Student: The target is the glycine cleavage system H protein from Carboxydothermus hydrogenoformans: MSVVPKDLKYSREHEWIKVDGNIGIIGITDFAQKSLGDIVFIELPGVGDEISAGDSFGVVESVKAASDLYAPVSGKVVEVNEEVIESPQLVNEDPYGKGWMIKVEISNEAELDELLSPEDYEKLLEEEGE

The starting antibody Fv, numbered sequentially along each chain, is: VH: EVQLVESGGGLVQPGGSLRLSCAASGFISRHDIMNWVRQAPGKGLEWVGQIQPKPRGYTTHYAESVKGRFTISRDDSKNSLYLQMNSLKTEDTAVYYCARQSNIFGIVGLYWGQGTTVTVSS VL: DIVMTQTPLSLSVTPGQPASISCKSSQSLVDSFGNTLLNWVLQKPGQSPQRLIYEASNRDSGVPDRFSGSGSGTDFTLKISRVEAEDVGVYYCMQNFELVTFGQGTKLEIK

Structure prediction before any mutation:
Amino acid sequence: MSVVPKDLKYSREHEWIKVDGNIGIIGITDFAQKSLGDIVFIELPGVGDEISAGDSFGVVESVKAASDLYAPVSGKVVEVNEEVIESPQLVNEDPYGKGWMIKVEISNEAELDELLSPEDYEKLLEEEGE
Amino acid sequence: EVQLVESGGGLVQPGGSLRLSCAASGFISRHDIMNWVRQAPGKGLEWVGQIQPKPRGYTTHYAESVKGRFTISRDDSKNSLYLQMNSLKTEDTAVYYCARQSNIFGIVGLYWGQGTTVTVSS
Amino acid sequence: DIVMTQTPLSLSVTPGQPASISCKSSQSLVDSFGNTLLNWVLQKPGQSPQRLIYEASNRDSGVPDRFSGSGSGTDFTLKISRVEAEDVGVYYCMQNFELVTFGQGTKLEIK
């Protein structure tokens, strides 16, 4: 079964966010990276870019699919993980650690209330049969 | 579990109009393609049309048999899909299903509703 | 439009025996990643349709492994290794490569 850390919040599109004050660290879940297979390309926004909840903030491509990355919250990008751009397989190897993608200054904290708890995300995964 | 619930079916006279709704309970991605599929009594499944997600401009496509008479729309804020049916004909009598196609991170889903019955008869 | 042709349209099988259903598309269903966008859907009596197989050969969650799909390009097969009573219903192939179209359906009955 996929790993679901207890200290994160989750989107229905299989992104995670770790909140530290007004900063959110964003990546894709263990379930998402397993479902994609081997990741070969990642495109991320630049520092200073604005993102809106539910909109694409980037692209990930694996050997079998290309998918948009969807923002779990609105905010301004303050850091981008250049290491995953250069070595996309880090997302497969360590999705919640070295596989982080962007850090954002959260602009609308109310959007966090629409995200799934770890328990509700686990329930979503059970409903999808994984 | 994702559930899709159709409503708005009923009896209508030829030439009449009817609006079907499909509501998601649980989870519906605003990135999914949404379809209407129908099944006339004793017949097979027939695709009616689809609506693309917002990044694709909500573009619609229709089966030739319904073009110009049916209109598909969606309201992502309400997790709802609609089918406006005008100039109804007796051959539009069917159970109408909504069907959700998803493909996020290589996760391929196809989810069907329970269906709502439309009867077009004098 | 992509035309989907199923054979046979009706199949009567003794329980425990195998069954095979063929589906042919009017054009290739292989996308640019090499995925084959062919699905098998079962509608049991009085029920909504449910997916059995996606991408030609992948069983959906909860589908018994006596169901298998094969084929690529334009020619596809659904096999049931040992038919059981709960397998009765109408089987459709369905493409989602360009819009959506269904085959005519194959009605599976128990002898």
């Amino acid at each position: 079964m996929s790993v679901v850390p207890k200290d994160l919040k989750y989107s229905r599109e299989h992104e995670w966010i770790k909140v530290d004050g007004n900063i959110g660290i964003i990546g894709i879940t263990d379930f998402a990276q397993k479902s994609l297979g081997d990741i070969v390309f990642i495109e991320l926004p630049g520092v200073g870019d604005e993102i809106s909840a539910g909109d694409s903030f980037g692209v990930v491509e694996s050997v079998k699919a290309a998918s948009d990355l969807y923002a779990p919250v609105s905010g301004k990008v303050v850091e981008v993980n250049e290491e995953v751009i250069e070595s996309p397989q880090l997302v497969n190897e360590d999705p919640y650690g070295k596989g982080w993608m962007i850090k954002v200054e959260i602009s609308n904290e109310a959007e966090l209330d629409e995200l799934l708890s770890p328990e509700d995300y686990e329930k979503l995964l059970e409903e999808e049969g994984e | 579990e994702v559930q899709l619930v159709e409503s708005g079916g009923g009896l209508v006279q030829p030439g009449g109009s009817l609006r079907l709704s499909c509501a998601a309970s649980g989870f519906i991605s605003r990135h999914d393609i949404m379809n209407w599929v129908r099944q006339a009594p004793g017949k097979g499944l027939e695709w009616v049309g689809q609506i693309q997600p917002k990044p694709r401009g909500y573009t619609t496509h229709y089966a030739e048999s319904v073009k110009g008479r049916f209109t598909i729309s969606r309201d992502d804020s309400k997790n709802s899909l609609y089918l406006q049916m005008n100039s109804l004909k007796t051959e539009d009598t069917a159970v109408y299903y909504c069907a959700r196609q998803s493909n996020i991170f290589g996760i391929v889903g196809l989810y069907w509703g329970q269906g709502t019955t439309v009867t077009v008869s004098s | 439009d992509i035309v989907m042709t199923q054979t046979p349209l009706s199949l009567s099988v003794t329980p425990g025996q195998p069954a095979s259903i063929s589906c042919k598309s009017s054009q290739s269903l292989v996308d640019s990643f090499g995925n084959t966008l062919l699905n098998w859907v079962l509608q049991k009596p009085g029920q909504s349709p449910q997916r059995l197989i996606y991408e030609a050969s992948n069983r959906d969650s909860g589908v018994p492994d006596r169901f298998s799909g094969s084929g690529s390009g334009t020619d596809f097969t659904l096999k049931i290794s040992r038919v059981e009573a709960e397998d009765v219903g109408v089987y459709y192939c369905m493409q989602n490569f360009e819009l959506v179209t269904f085959g005519q359906g194959t009605k599976l009955e128990i002898k």

Tutor: The structures and the effect of every swap are inferred from computer predictions, not measured.

Student: What does VH His31Phe do in the first trial?

Tutor: It is predicted to weaken binding greatly. In the starting design, our baseline, this CDR-H1 histidine rests against target Glu13 and Tyr70. Phenylalanine keeps a ring but cannot hydrogen-bond, which may suit those polar neighbours poorly. The variant has no reliable pose to check this against.

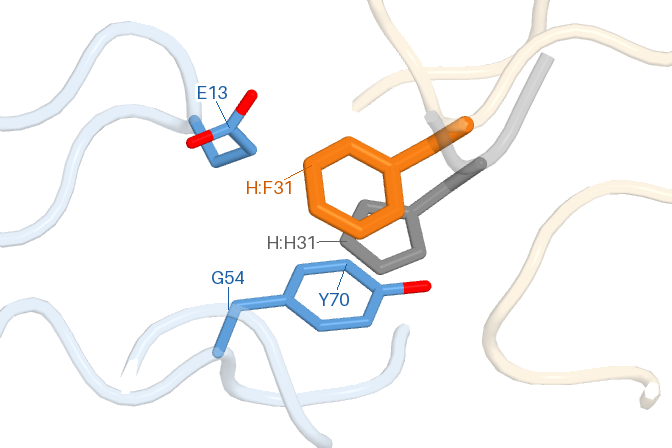
VH His31Phe, with the old side chain in gray, the new one in orange, and target Glu13, Gly54 and Tyr70 in blue. Dashes in these pictures mark polar contacts in a single prediction; the text goes by what most predictions agree on, which may be fewer bonds.

Student: What about VH Phe27Asp together with VL Phe33Leu?

Tutor: That pair ranks far worse. In the baseline, VH Phe27 lies against target Arg12 and Leu124, while VL Phe33, in CDR-L1, covers target Glu61, Lys64, Ala65 and Ala66. Removing both rings probably costs packing, but the new arrangement is uncertain, and neither swap can be blamed alone.

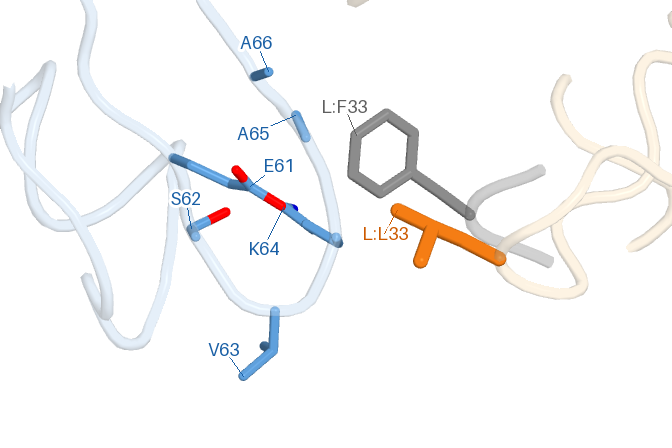
VL Phe33Leu, overlaid on the baseline pose beside target Glu61 through Ala66.

Student: And VL Asn35Gln?

Tutor: The modelled interaction gets much weaker. This CDR-L1 asparagine hydrogen-bonds to the backbone of target Lys64. Glutamine carries the same amide one carbon farther out and may overshoot, though no dependable pose confirms that.

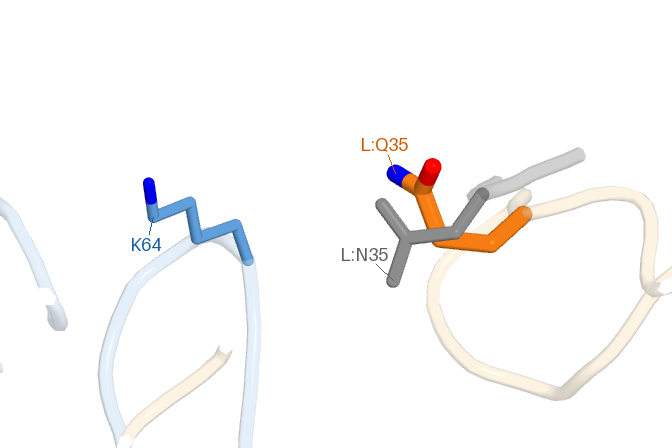
VL Asn35Gln beside target Lys64.

Student: How does VH Gly106Asp fare?

Tutor: It is expected to reduce affinity sharply. This CDR-H3 glycine only grazes target Leu36, Ala65 and Ser67. The variant cannot be placed with confidence, but a charged side chain might crowd that spot or change the loop's shape.

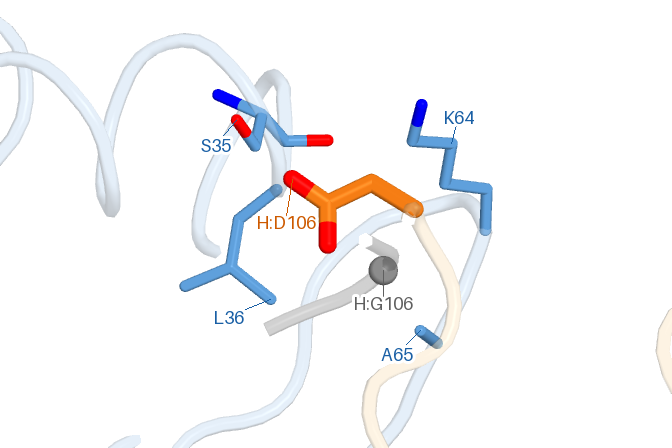
VH Gly106Asp, overlaid on the baseline pose near target Ser35, Leu36, Lys64 and Ala65.

Student: What happens with VH Phe27Arg plus VH His31Met?

Tutor: Predicted binding is about the same, so the baseline stays. VH Arg27 still touches target Arg12, despite their like charges, but loses target Leu124. VH Met31 preserves the packing on target Glu13 and Tyr70. Elsewhere, VH Phe105 loses a backbone hydrogen bond to target Ser67. Neither original ring seems indispensable in this combination, although one swap could be offsetting the other.

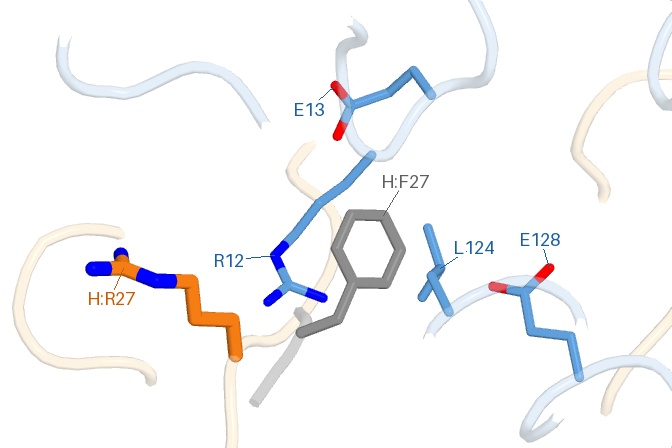
VH Phe27Arg among target Arg12, Glu13, Leu124 and Glu128.

Student: And VH Ser29Arg?

Tutor: It ranks about level and is not kept. The CDR-H1 serine has no lasting contact, whereas arginine forms a salt bridge with target Glu128 and a hydrogen bond to the backbone of target Arg12. However, VH Glu1 loses its backbone hydrogen bond to target Glu127, and VH Ile104 comes off target Glu13. The gains and losses may cancel.

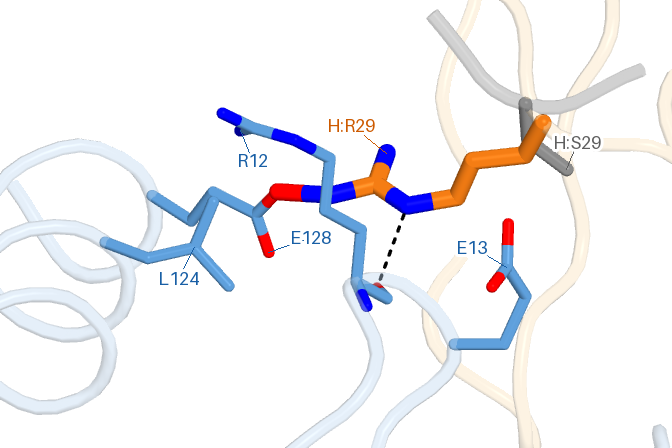
VH Ser29Arg with target Arg12, Glu13, Leu124 and Glu128.

Student: What comes of VH Ile28Val with VH Pro55Leu?

Tutor: The pair is predicted to strengthen binding, and both swaps enter the baseline. VH position 28 has no persistent contact with either side chain. VH Pro55, in CDR-H2, has none either, but leucine reaches target Ser56 and Tyr70. Nonpolar packing against the tyrosine ring is a plausible reason, though this trial does not separate the two swaps.

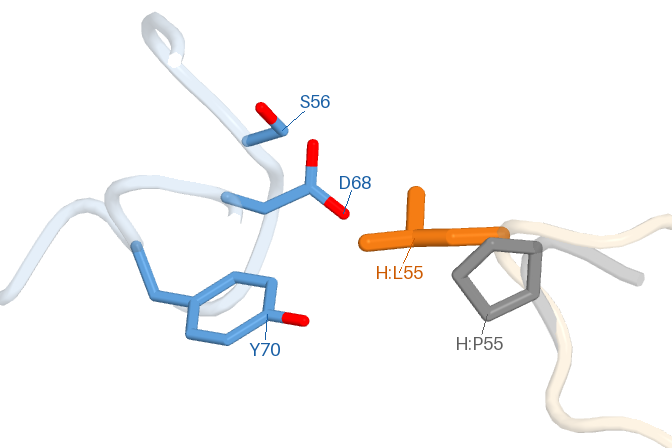
VH Pro55Leu near target Ser56, Asp68 and Tyr70.

Student: What does VL Ser32Glu do?

Tutor: The modelled interaction gets stronger, and this swap is carried forward too. Neither serine nor glutamate at this CDR-L1 position steadily touches the target, so the contacts do not explain the gain.

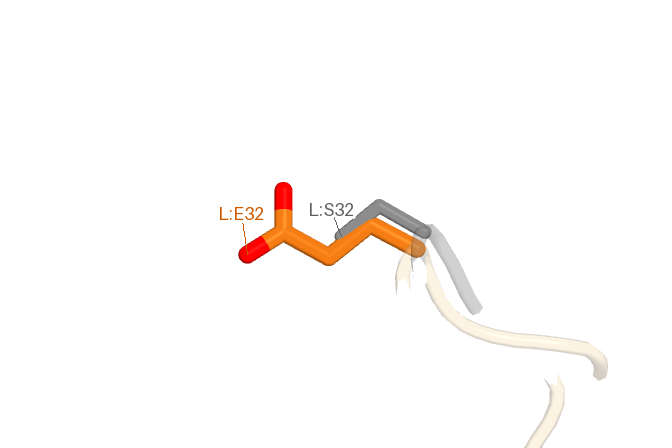
VL Ser32Glu, with no target residue near enough to be drawn.

Student: How about VH Arg30Ile?

Tutor: It is expected to enhance affinity greatly and joins the baseline. This CDR-H1 arginine leans on target Gly54, while isoleucine merely brushes target Glu13. The added contacts are elsewhere: VH Phe27 picks up target Leu116 and Lys123, and VH Glu1 gains a backbone hydrogen bond to target Glu127. Perhaps the shorter, branched side chain lets the loop settle so that its neighbours fit better.

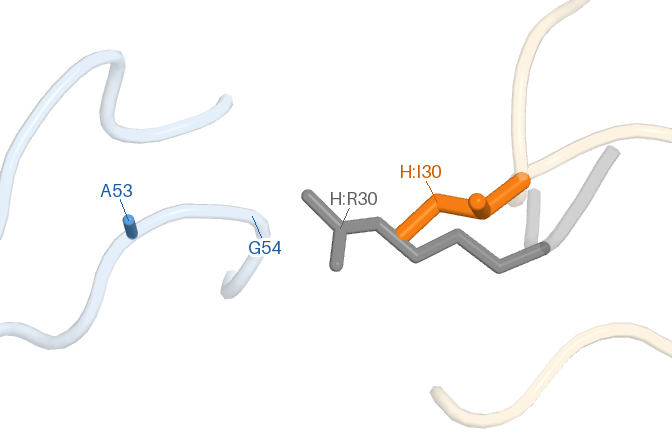
VH Arg30Ile beside target Ala53 and Gly54.

Student: And VH Phe105Leu combined with VL Asn35Lys?

Tutor: This variant ranks far below the baseline. VH Phe105, in CDR-H3, sits among target His14, Ile28, Ala32, Leu36, Val60, Ser67 and Leu69, a largely hydrophobic pocket. Leucine keeps the backbone hydrogen bond to target Ser67 but stops packing against that residue, Val60 and Leu69. VL Lys35 loses the asparagine's hydrogen bond and only skims target Lys64 and Ala65. An underfilled pocket, the missing bond or both could be responsible.

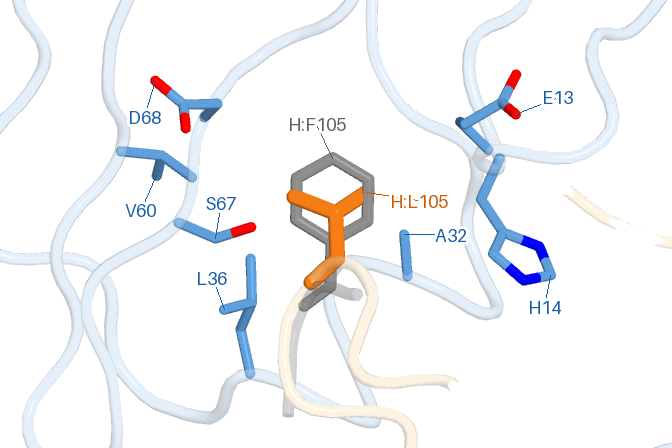
VH Phe105Leu among target residues including His14, Ala32, Leu36, Val60 and Ser67.

Student: What is the outcome for VH His31Lys?

Tutor: It is predicted to weaken binding substantially. Lysine still lies against target Glu13 and Tyr70, but it hydrogen-bonds to the target backbone at Asp68, whereas the baseline histidine bonds at Gly54. VH Ile30 gains contacts with target Glu13 and Tyr70, while VH Phe27 loses target Leu116 and Lys123, and VH Glu1 loses its bond to target Glu127. The longer side chain may pull the loop out of its favorable position.

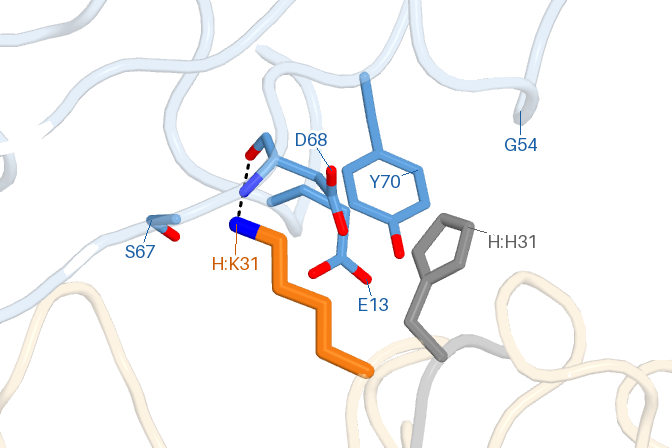
VH His31Lys with target Glu13, Gly54, Ser67, Asp68 and Tyr70.

Student: What about VL Phe33Asn?

Tutor: The modelled interaction gets weaker. The ring spans target Glu61, Lys64, Ala65 and Ala66, while asparagine makes only glancing contact with Lys64 and the alanines. VL Asn35 also loses its hydrogen bond to target Lys64, and VH Ile107 leaves target His14, although VH His31 gains packing on target Gly54. A small polar group probably cannot cover this patch as a broad ring does.

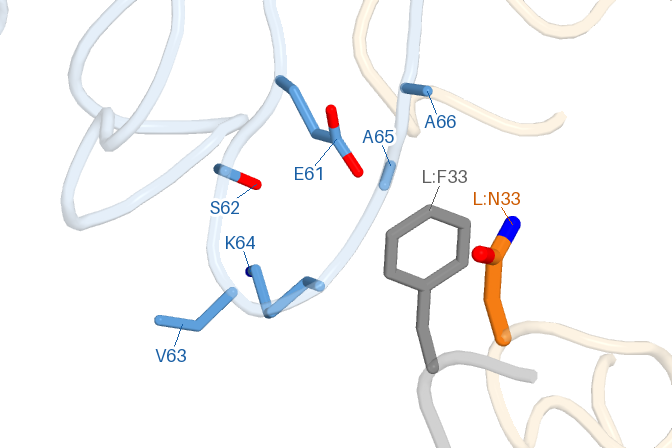
VL Phe33Asn beside target Glu61 through Ala66.

Student: And VL Asp60Arg?

Tutor: Expected affinity is essentially unchanged, and the baseline stays. Neither side chain at this CDR-L2 position makes a lasting target contact, which may be why reversing the charge matters so little.

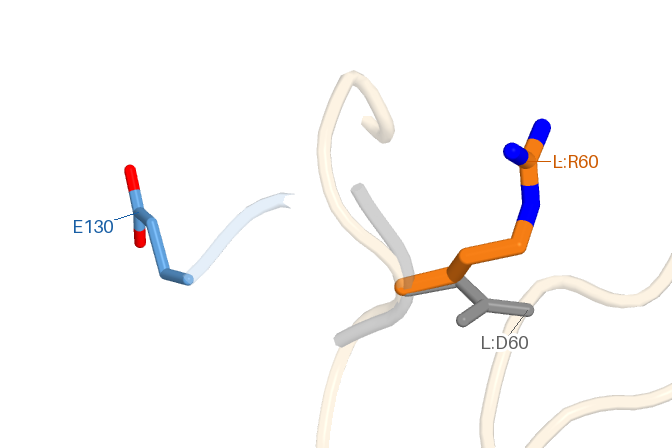
VL Asp60Arg with target Glu130.

Student: How does VH Phe27Tyr fare?

Tutor: It is expected to reduce affinity. In the current baseline, phenylalanine nestles against target Leu116, Lys123, Leu124 and Glu127. Tyrosine instead touches target Arg12 and hydrogen-bonds to target Glu13. Its hydroxyl may favor a polar partner, drawing the ring away from packing that is worth more than the new bond.

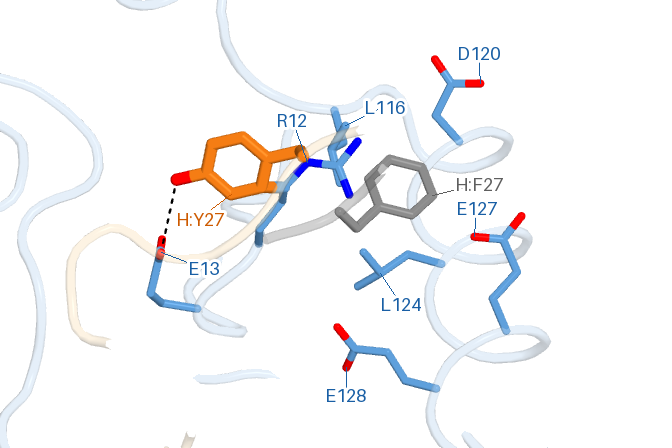
VH Phe27Tyr among target residues including Arg12, Glu13, Leu116, Leu124 and Glu127.

Student: Which design ranks best overall?

Tutor: The one carrying VH Ile28Val, VH Arg30Ile, VH Pro55Leu and VL Ser32Glu. It ranks far better than the start, and its interface is predicted with confidence. Its sequence is: VH: EVQLVESGGGLVQPGGSLRLSCAASGFVSIHDIMNWVRQAPGKGLEWVGQIQPKLRGYTTHYAESVKGRFTISRDDSKNSLYLQMNSLKTEDTAVYYCARQSNIFGIVGLYWGQGTTVTVSS VL: DIVMTQTPLSLSVTPGQPASISCKSSQSLVDEFGNTLLNWVLQKPGQSPQRLIYEASNRDSGVPDRFSGSGSGTDFTLKISRVEAEDVGVYYCMQNFELVTFGQGTKLEIK

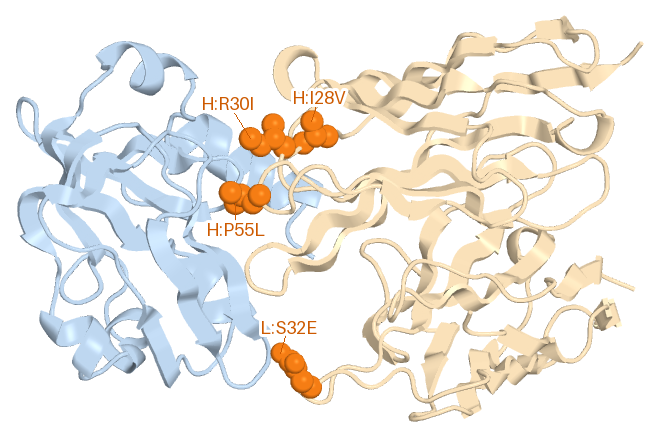
The whole final complex, with the target in pale blue, the binder in pale orange and the side chains that differ from the start as orange spheres.

Student: So what does this target want from a binder?

Tutor: The predictions favor nonpolar packing supported by well-placed hydrogen bonds to the target's backbone. VH Phe105 fills the hydrophobic pocket, with VH Ile107 alongside and glycine preferred over aspartate between them. VL Phe33 offers a broad ring to the patch around target Lys64, whose backbone pairs with the short amide of VL Asn35.

In CDR-H1, they favor VH Phe27 against target Leu116 and the helix bearing Leu124, isoleucine over arginine at VH 30, and VH His31 beside target Glu13 and Tyr70. VH Leu55 adds packing on that tyrosine, though its benefit is seen only together with VH Val28. VL Glu32 is favored without a clear structural reason.

They disfavor phenylalanine or lysine at VH 31, tyrosine at VH 27, a small polar residue at VL 33 and longer side chains at VL 35. Shrinking VH Phe105 also looks risky, though that evidence comes from a paired swap. A new salt bridge or hydrogen bond need not improve predicted binding when packing is lost along with it.